Researcher: The target is adenosylcobinamide kinase from Bacillaceae, possibly a single domain of it.

Target sequence: MHVIFGGAFNGKRAFVEKKLAGRHVQWIDAGEELPTTLFLDKEILVITGFETLQQDQLNIWFTHLKKWDAEKEVYVIANEIGRGIVPMEASMRKLRDDVGRFYQQLFAVAESVTRIWYGIPQTIKGDVHNENLH

Starting binder: HLSAEEQLERLRLRGERIVARLEAREEARAAAGIEGEEERELEERDEREADRFQAKLFDEVERVRAEAAQ

A model of the two together, with the target as the first chain:
């Protein structure tokens, strides 16, 4: 599993699109799809949209992502929420904390983690070119 | 005659300016009370704009890193 993370507008999607250009990729929005009802018809999956999910949905997604990663090439785009510029309500702080714990679980099992920092890719774990990591 | 590190820092600053501009647009929409579907459409346009700029920066970053690795 390969995780790409960073703040809004940092180019996470563009980075993944460029890396996977010319390949057959299934793009999945976790905010609009259920992992239990998805039909998977590609060998490369890119999943986005975890930042709006509640903890029980995040737990379900984590289970499915691990299963899929055993048989497919899985990419996760992790959008960083709320960097503290505007005061947050308690419910929004809880959502940020829950999603942050989910991202830490992903980082622990990922083959690679790449941070996109204002357009600059930074390898935090492993190599982003996974075809050459065998 | 800039080092690879100095070139990457200049590219990072260009990326930072793009992000700051788009964040300011987002804040201006919130202050103006733009909500619902119009907000989503404008946010998607800003995300596409960000992706176009960052794709160009990725090409330049790759070039700088490739030259440094020769």
């Amino acid at each position: 599993m390969h995780v790409i993370f960073g703040g809004a507008f940092n180019g996470k999607r563009a980075f993944v699109e460029k890396k996977l250009a010319g390949r057959h990729v299934q793009w999945i929005d976790a905010g609009e799809e259920l992992p239990t009802t998805l039909f998977l018809d590609k060998e490369i999956l890119v999943i986005t949209g975890f930042e709006t999910l509640q903890q029980d949905q995040l737990n379900i997604w984590f289970t499915h992502l691990k299963k899929w990663d055993a048989e497919k090439e899985v990419y996760v785009i992790a959008n960083e929420i709320g960097r503290g510029i505007v005061p947050m309500e308690a419910s929004m702080r809880k959502l940020r904390d829950d999603v942050g714990r989910f991202y830490q679980q992903l980082f622990a099992v990922a083959e690679s983690v790449t941070r996109i920092w204002y357009g600059i890719p930074q390898t935090i774990k492993g190599d982003v070119h996974n075809e050459n990591l065998h | 005659h800039l080092s690879a590190e100095e070139q990457l820092e200049r590219l990072r600053l260009r990326g930072e300016r793009i992000v700051a501009r788009l964040e300011a647009r987002e804040e201006a929409r919130a202050a103006a009370g733009i909500e619902g579907e119009e907000e989503r459409e404008l946010e998607e346009r800003d995300e596409r704009e960000a992706d176009r700029f960052q794709a160009k920066l990725f090409d330049e970053v790759e070039r700088v890193r490739a030259e440094a690795a020769q």

Modeller: All structures and binding outcomes here are computed predictions, with no experiments behind them.

Researcher: In the first trial, should I expect the binder replacement V61I to boost binding?

Modeller: No, expect a decline. Binder Val61 only grazes target Gly119, Ile120 and Pro121, and with isoleucine the binder cannot be placed reliably. There may be little room for an extra carbon here. The starting design remains the baseline.

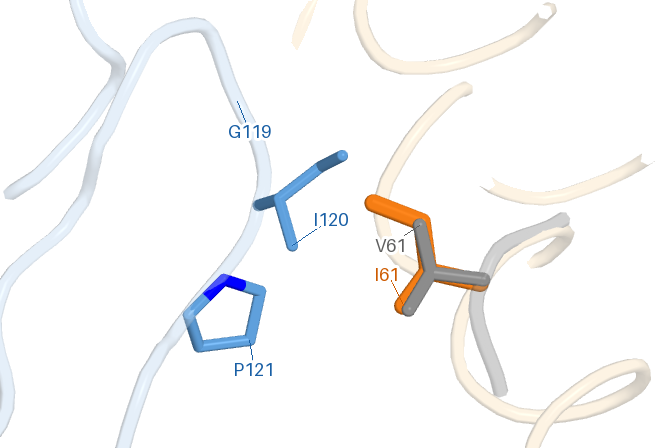
V61I beside target Gly119, Ile120 and Pro121, with the old side chain gray, the new one orange and target residues blue. These views use one predicted model apiece and draw its polar contacts as dashes; only those that persist from model to model count as bonds in the text.

Researcher: Is R12Y/E16W likely to gain or lose affinity?

Modeller: It is predicted to lose a great deal. On the binder's first helix, Arg12 lies against target Trp117 and Ile120, and Glu16 against target Tyr118. With both made aromatic, no dependable complex emerges. The rings may be too bulky, though neither replacement can be blamed alone.

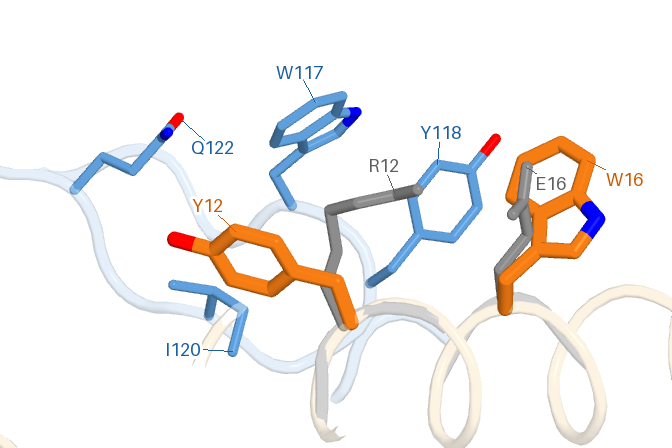
R12Y/E16W laid onto the baseline's pose, with target Trp117, Tyr118 and Ile120.

Researcher: Is binding diminished in the E16A variant?

Modeller: No, predicted binding is enhanced, and this becomes the baseline. Binder Ala16 still meets target Tyr118, as glutamate does. A methyl group seems sufficient against that ring, although the contacts do not explain the gain.

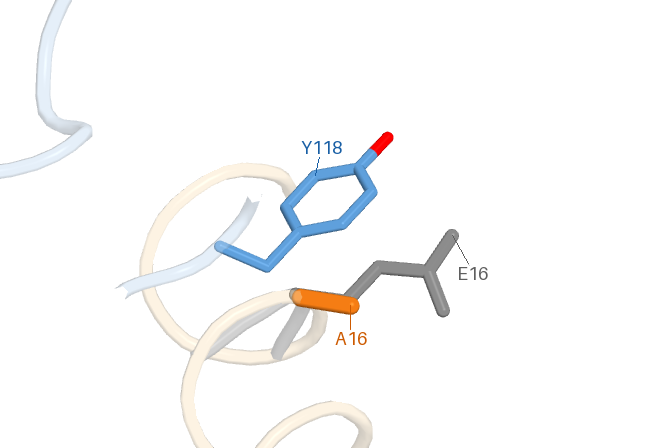
E16A beside target Tyr118.

Researcher: After F58Y, does the binder attach better than before?

Modeller: No, it is expected to attach far less well. Phe58, on the binder's second helix, nestles among target Gly11, Ala14, Phe15, Ile116, Gly119 and Pro121. Tyrosine leaves the binding arrangement uncertain, perhaps because its hydroxyl is hard to fit into this largely nonpolar pocket.

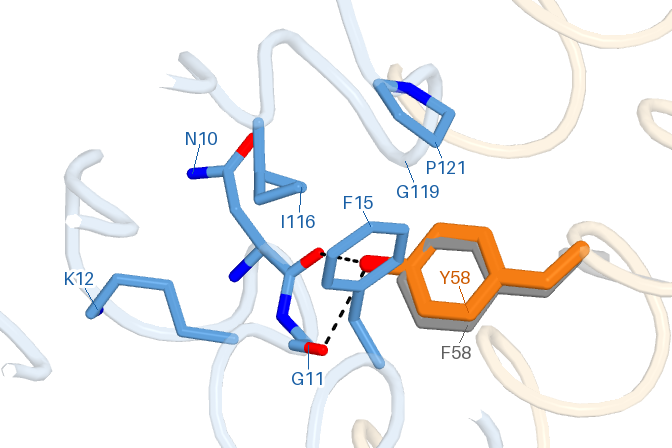
F58Y with target Gly11, Phe15, Ile116, Gly119 and Pro121.

Researcher: Should I expect a boost from E27K/A55W?

Modeller: No, expect a decline. Binder position 27 has no lasting target contact either way. Binder Ala55 only brushes target Ala14, whereas tryptophan covers target Ala14, Glu17 and Lys18. However, a salt bridge from binder Glu62 to target Lys18 disappears, which may outweigh the added packing.

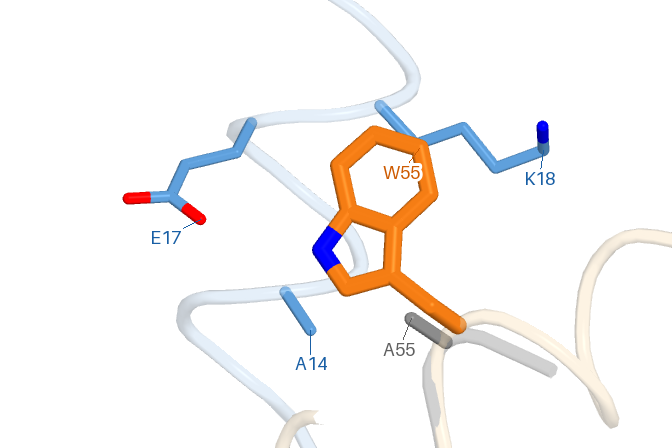
A55W with target Ala14, Glu17 and Lys18.

Researcher: Would A20R/E26V gain or lose affinity?

Modeller: A gain is predicted, and both replacements join E16A in the baseline. Binder Glu26 hardly reaches target Phe9, but valine settles against it, and binder Glu47 gains a hydrogen bond to that residue's backbone. Binder position 20 makes no persistent contact before or after. Nonpolar packing on the ring is a plausible reason, but the two replacements are not tested separately.

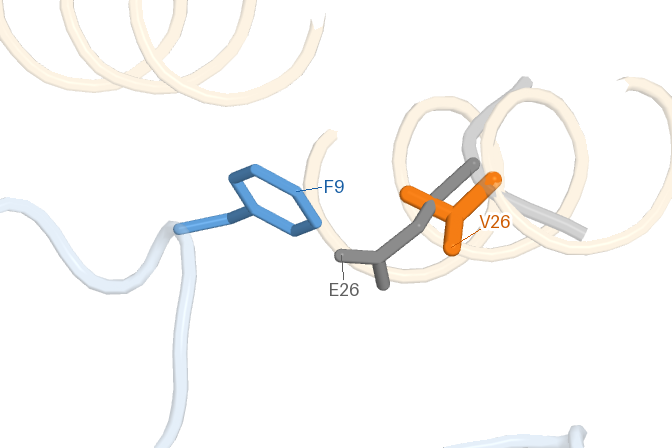
E26V beside target Phe9.

Researcher: Does R12I/F58L diminish binding?

Modeller: Yes, predicted binding is greatly diminished. In the baseline, binder Arg12 spans target Trp117, Tyr118 and Ile120, while binder Phe58 fills the pocket by target Phe15. The variant has no trustworthy placement. Shorter, branched side chains may fail to reach one or both surfaces.

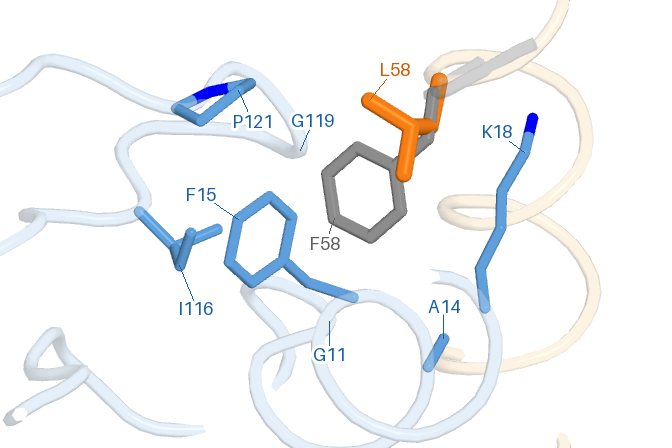
F58L with target Ala14, Phe15, Ile116 and Pro121.

Researcher: Does the binder attach better with E23R/E27D?

Modeller: No, it is modelled as attaching less well. Binder Glu23 rests on target Phe9, whereas arginine only skims target Ala8 and Phe9. Binder position 27 still forms no stable contact, so looser packing around the ring is the likelier cause.

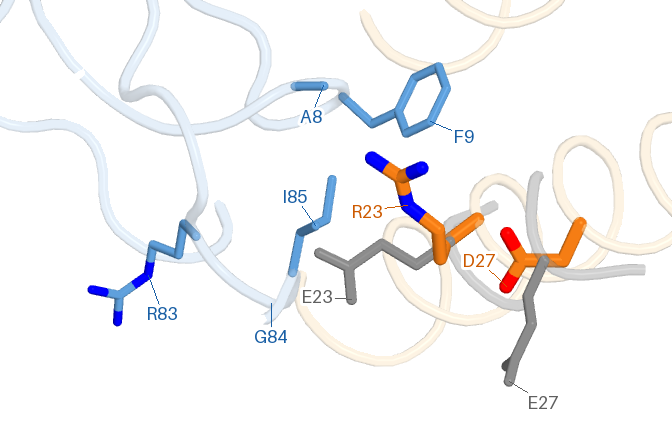
E23R/E27D with target Ala8, Phe9, Arg83, Gly84 and Ile85.

Researcher: Should I expect D51F/V61K to strengthen binding?

Modeller: No, expect a steep decline. Binder Asp51 touches target Ala14 and hydrogen-bonds to its backbone, while binder Val61 sits at the edge of target Ile120 and Pro121. The variant yields no convincing complex. Phenylalanine's side chain cannot hydrogen-bond that way, and lysine brings charge near nonpolar residues, so either could contribute.

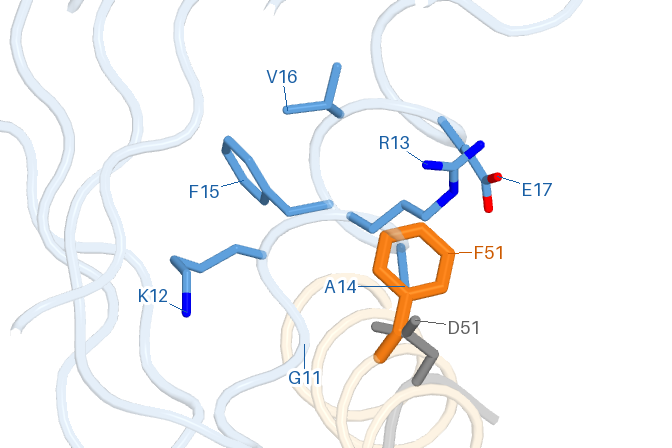
D51F laid onto the baseline's pose, with target Arg13, Ala14 and Glu17.

Researcher: Is F58Y likely to gain or lose affinity on the present baseline?

Modeller: A large loss is predicted again. Binder Tyr58 keeps phenylalanine's contacts with target Phe15 and Pro121 and adds Lys18, but gives up target Gly11, Ala14, Ile116 and Gly119. This suggests the hydroxyl prevents the ring from seating as before.

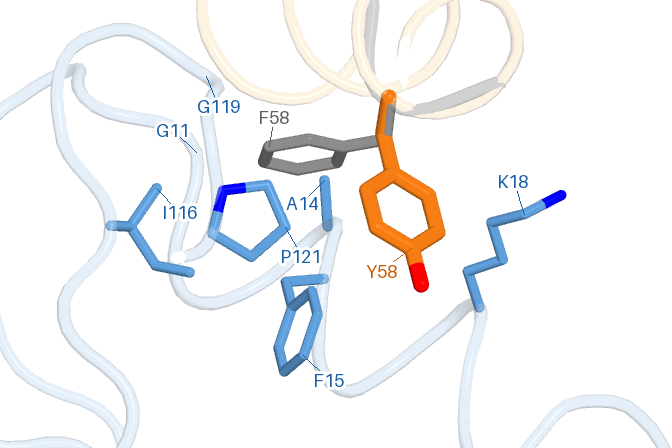
F58Y with target Gly11, Ala14, Phe15, Lys18 and Pro121.

Researcher: Is binding diminished with D46G/L57P?

Modeller: Yes, the predicted drop is large. Binder Asp46 leans on target Phe9, which glycine scarcely reaches, and binder Leu57 meets target Gly119, a contact proline loses. Binder Phe58 does pick up target Lys18. Besides removing packing, glycine and proline both tend to destabilize helices, so the second helix may suffer.

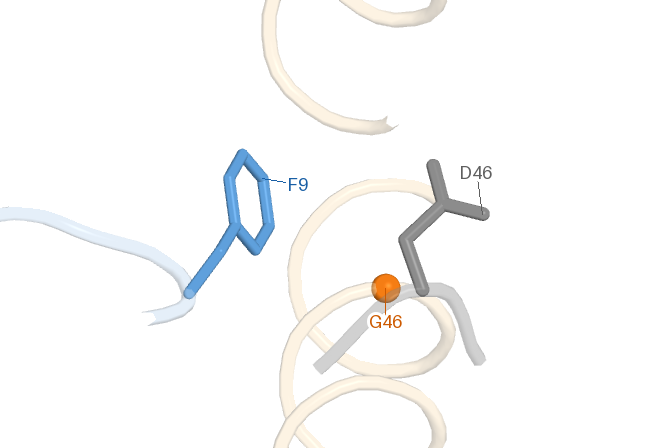
D46G beside target Phe9.

Researcher: After E27D/E43S, does the binder attach better?

Modeller: No, it is expected to attach about as before, and the baseline stays. Binder position 27 holds no regular contact, and binder position 43 only brushes target Phe9 as either glutamate or serine. Both appear peripheral enough to tolerate shorter polar side chains.

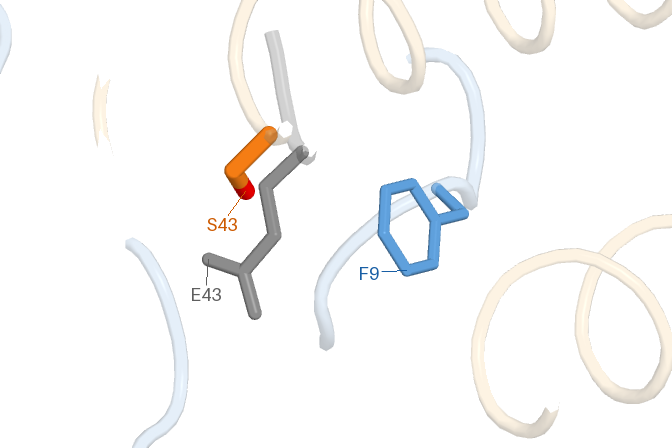
E43S beside target Phe9.

Researcher: Should I expect F58Y/A69T to boost binding?

Modeller: No, expect a large decline. Binder Tyr58 again reaches only target Phe15, Lys18 and Pro121, abandoning much of the pocket. Binder Thr69 loses alanine's faint touch on target Leu133. Since F58Y alone does similar harm, it probably accounts for the result.

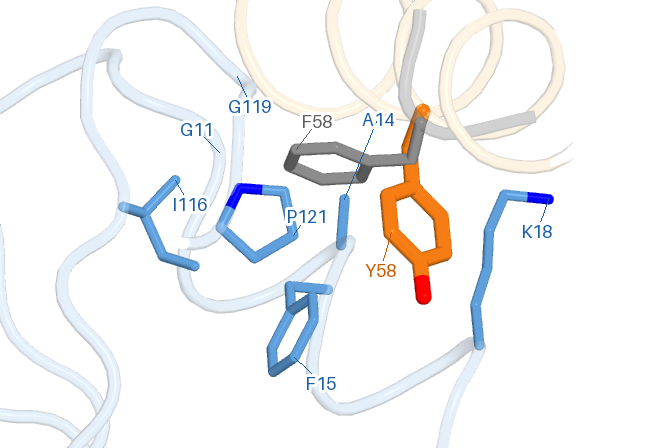
F58Y with target Phe15, Lys18, Ile116 and Pro121.

Researcher: Is affinity likely to rise or fall with D46Y/R65I?

Modeller: It is predicted to fall sharply. Binder Asp46 lies against target Phe9, and binder Arg65 hydrogen-bonds to the backbone of target Pro121. Where the variant sits is uncertain. Isoleucine's side chain cannot supply that bond, and tyrosine might crowd the target ring, but this trial cannot separate the effects.

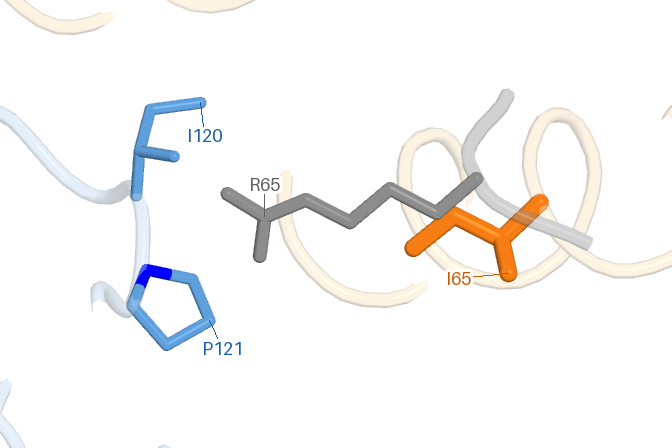
R65I with target Ile120 and Pro121.

Researcher: Does E27W/V61M weaken binding?

Modeller: Yes, computed binding is much weaker. Binder Glu27 has no consistent partner, and binder Val61 just grazes target Ile120 and Pro121. The variant has no reliable bound structure, so contacts do not explain the loss, though it echoes the earlier declines with larger residues at binder position 61.

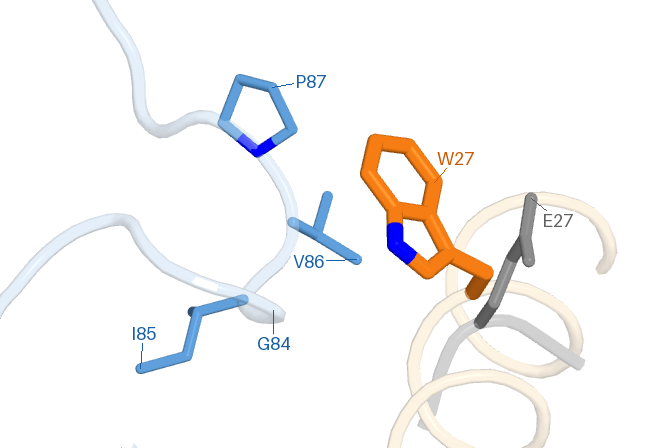
E27W with target Gly84, Ile85, Val86 and Pro87.

Researcher: Does D51N make the binder attach better?

Modeller: No, it is predicted to attach far less well. Binder Asn51 retains aspartate's packing and backbone hydrogen bond with target Ala14, and even adds a hydrogen bond to target Glu17. Those contacts do not account for the drop. Perhaps the negative charge matters, since it lies near the start of a target helix, where such charges are often favorable.

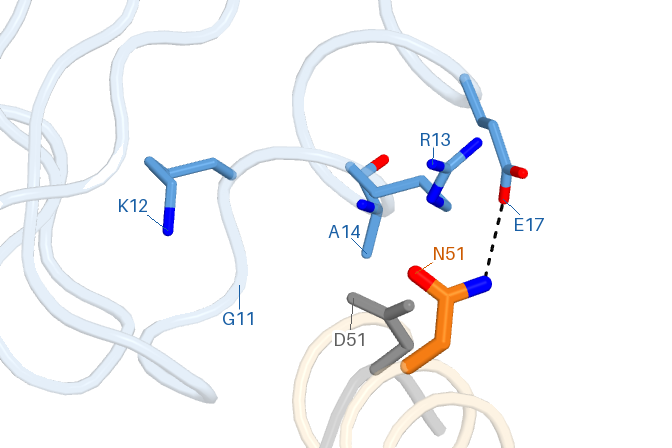
D51N with target Lys12, Arg13, Ala14 and Glu17.

Researcher: Should I expect stronger binding from R12W/E23H?

Modeller: No, expect it to be much weaker. Binder Arg12 lies along target Trp117, Tyr118 and Ile120, and binder Glu23 against target Phe9. With both replaced, the binder finds no clear position. Rigid rings may follow these surfaces less readily than flexible chains, though each replacement's share is unknown.

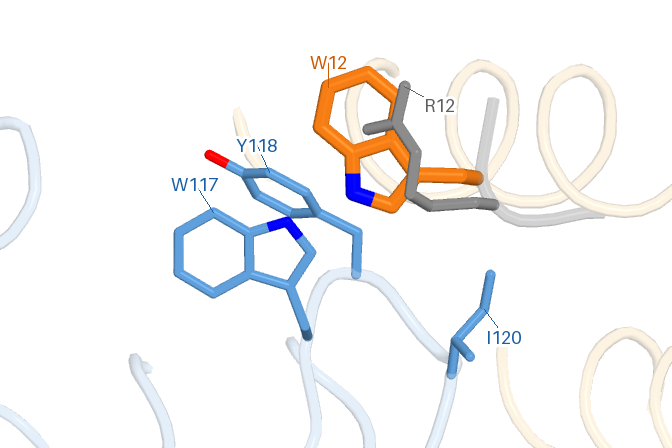
R12W with target Trp117, Tyr118 and Ile120.

Researcher: Is A16E/F58M likely to gain or lose affinity?

Modeller: It is predicted to gain, and becomes the baseline. The restored binder Glu16 touches target Tyr118, as alanine does. Binder Met58 keeps target Gly11, Ala14, Phe15 and Gly119, trading Ile116 and Pro121 for Lys18. Binder Gln54 gains contact with target Gly119, while binder Glu47 loses its hydrogen bond to target Phe9. Flexible, nonpolar methionine may adapt well to the pocket, but it is not tested alone.

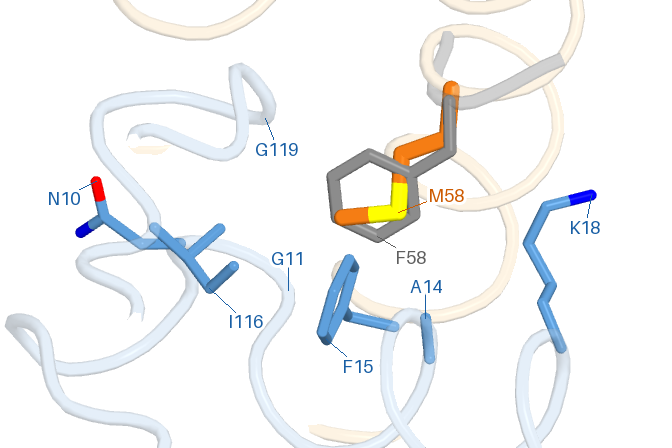
F58M with target Gly11, Ala14, Phe15, Lys18 and Gly119.

Researcher: Is binding diminished in the L22N/M58Y variant?

Modeller: Yes, a severe loss is predicted. Binder Asn22 still meets target Phe9, though it is more polar than leucine. Binder Tyr58 keeps methionine's contacts, adds target Pro121 and hydrogen-bonds to the backbone of target Asn10 and Gly11. Binder Glu47 regains its hydrogen bond, and binder Asp51 reaches target Arg13. Yet binder Glu23 leaves target Phe9, and binder Gln54 and Leu57 leave target Gly119. The new bonds apparently cannot offset the disturbed packing.

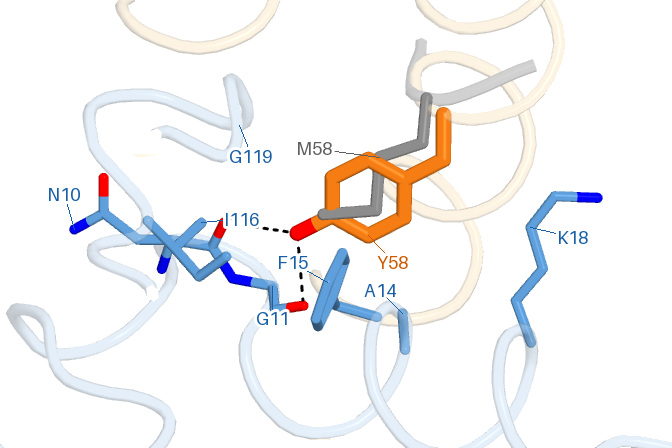
M58Y with target Asn10, Gly11, Phe15 and Gly119.

Researcher: Which design is best overall?

Modeller: The one carrying A20R/E26V/F58M, with binder position 16 back at its original glutamate. Its predicted binding is far better than the starting design's, and its interface is modelled with confidence.

Final binder: HLSAEEQLERLRLRGERIVRRLEARVEARAAAGIEGEEERELEERDEREADRFQAKLMDEVERVRAEAAQ

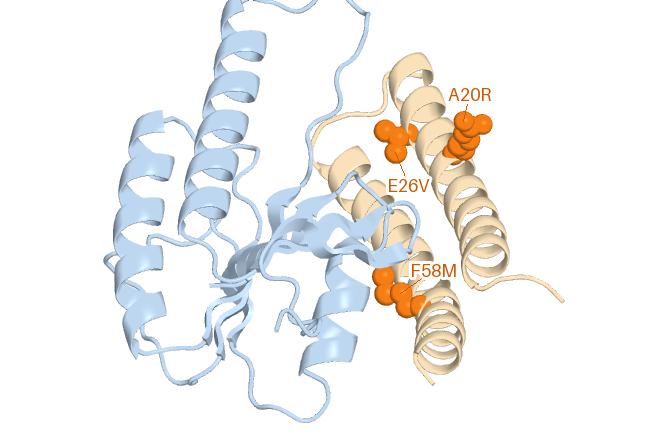
The final complex, with the target pale blue, the binder pale orange and the side chains changed by A20R/E26V/F58M as orange spheres.

Researcher: What does this target want from a binder?

Modeller: The predictions favor surrounding the target's loop residue Phe9 with both binder helices: Val19, Leu22, Glu23 and Val26 from the first, and Asp46, Glu47 and Ala50 from the second. Both nonpolar side chains and the carbon portions of acidic ones can serve there. The pocket by target Gly11, Ala14, Phe15 and Gly119 favors nonpolar methionine or phenylalanine at binder position 58, with binder Leu57 alongside. Target Trp117, Tyr118 and Ile120 are covered by the binder's long, flexible Arg12, while binder position 16 accepts alanine or glutamate.

The favored design also keeps its polar anchors. Binder Asp51, Gln54 and Arg65 hydrogen-bond to the backbone of target Ala14, Phe9 and Pro121 respectively, and binder Asp59 forms a salt bridge with target Lys18.

In the binder, the predictions argue most directly against tyrosine at 58, asparagine at 51 and isoleucine at 61. Paired replacements suggest, less firmly, avoiding rings or branched residues at 12 and glycine or proline within the second helix. They favor preserving the existing packing and charged anchors over adding contacts at their expense.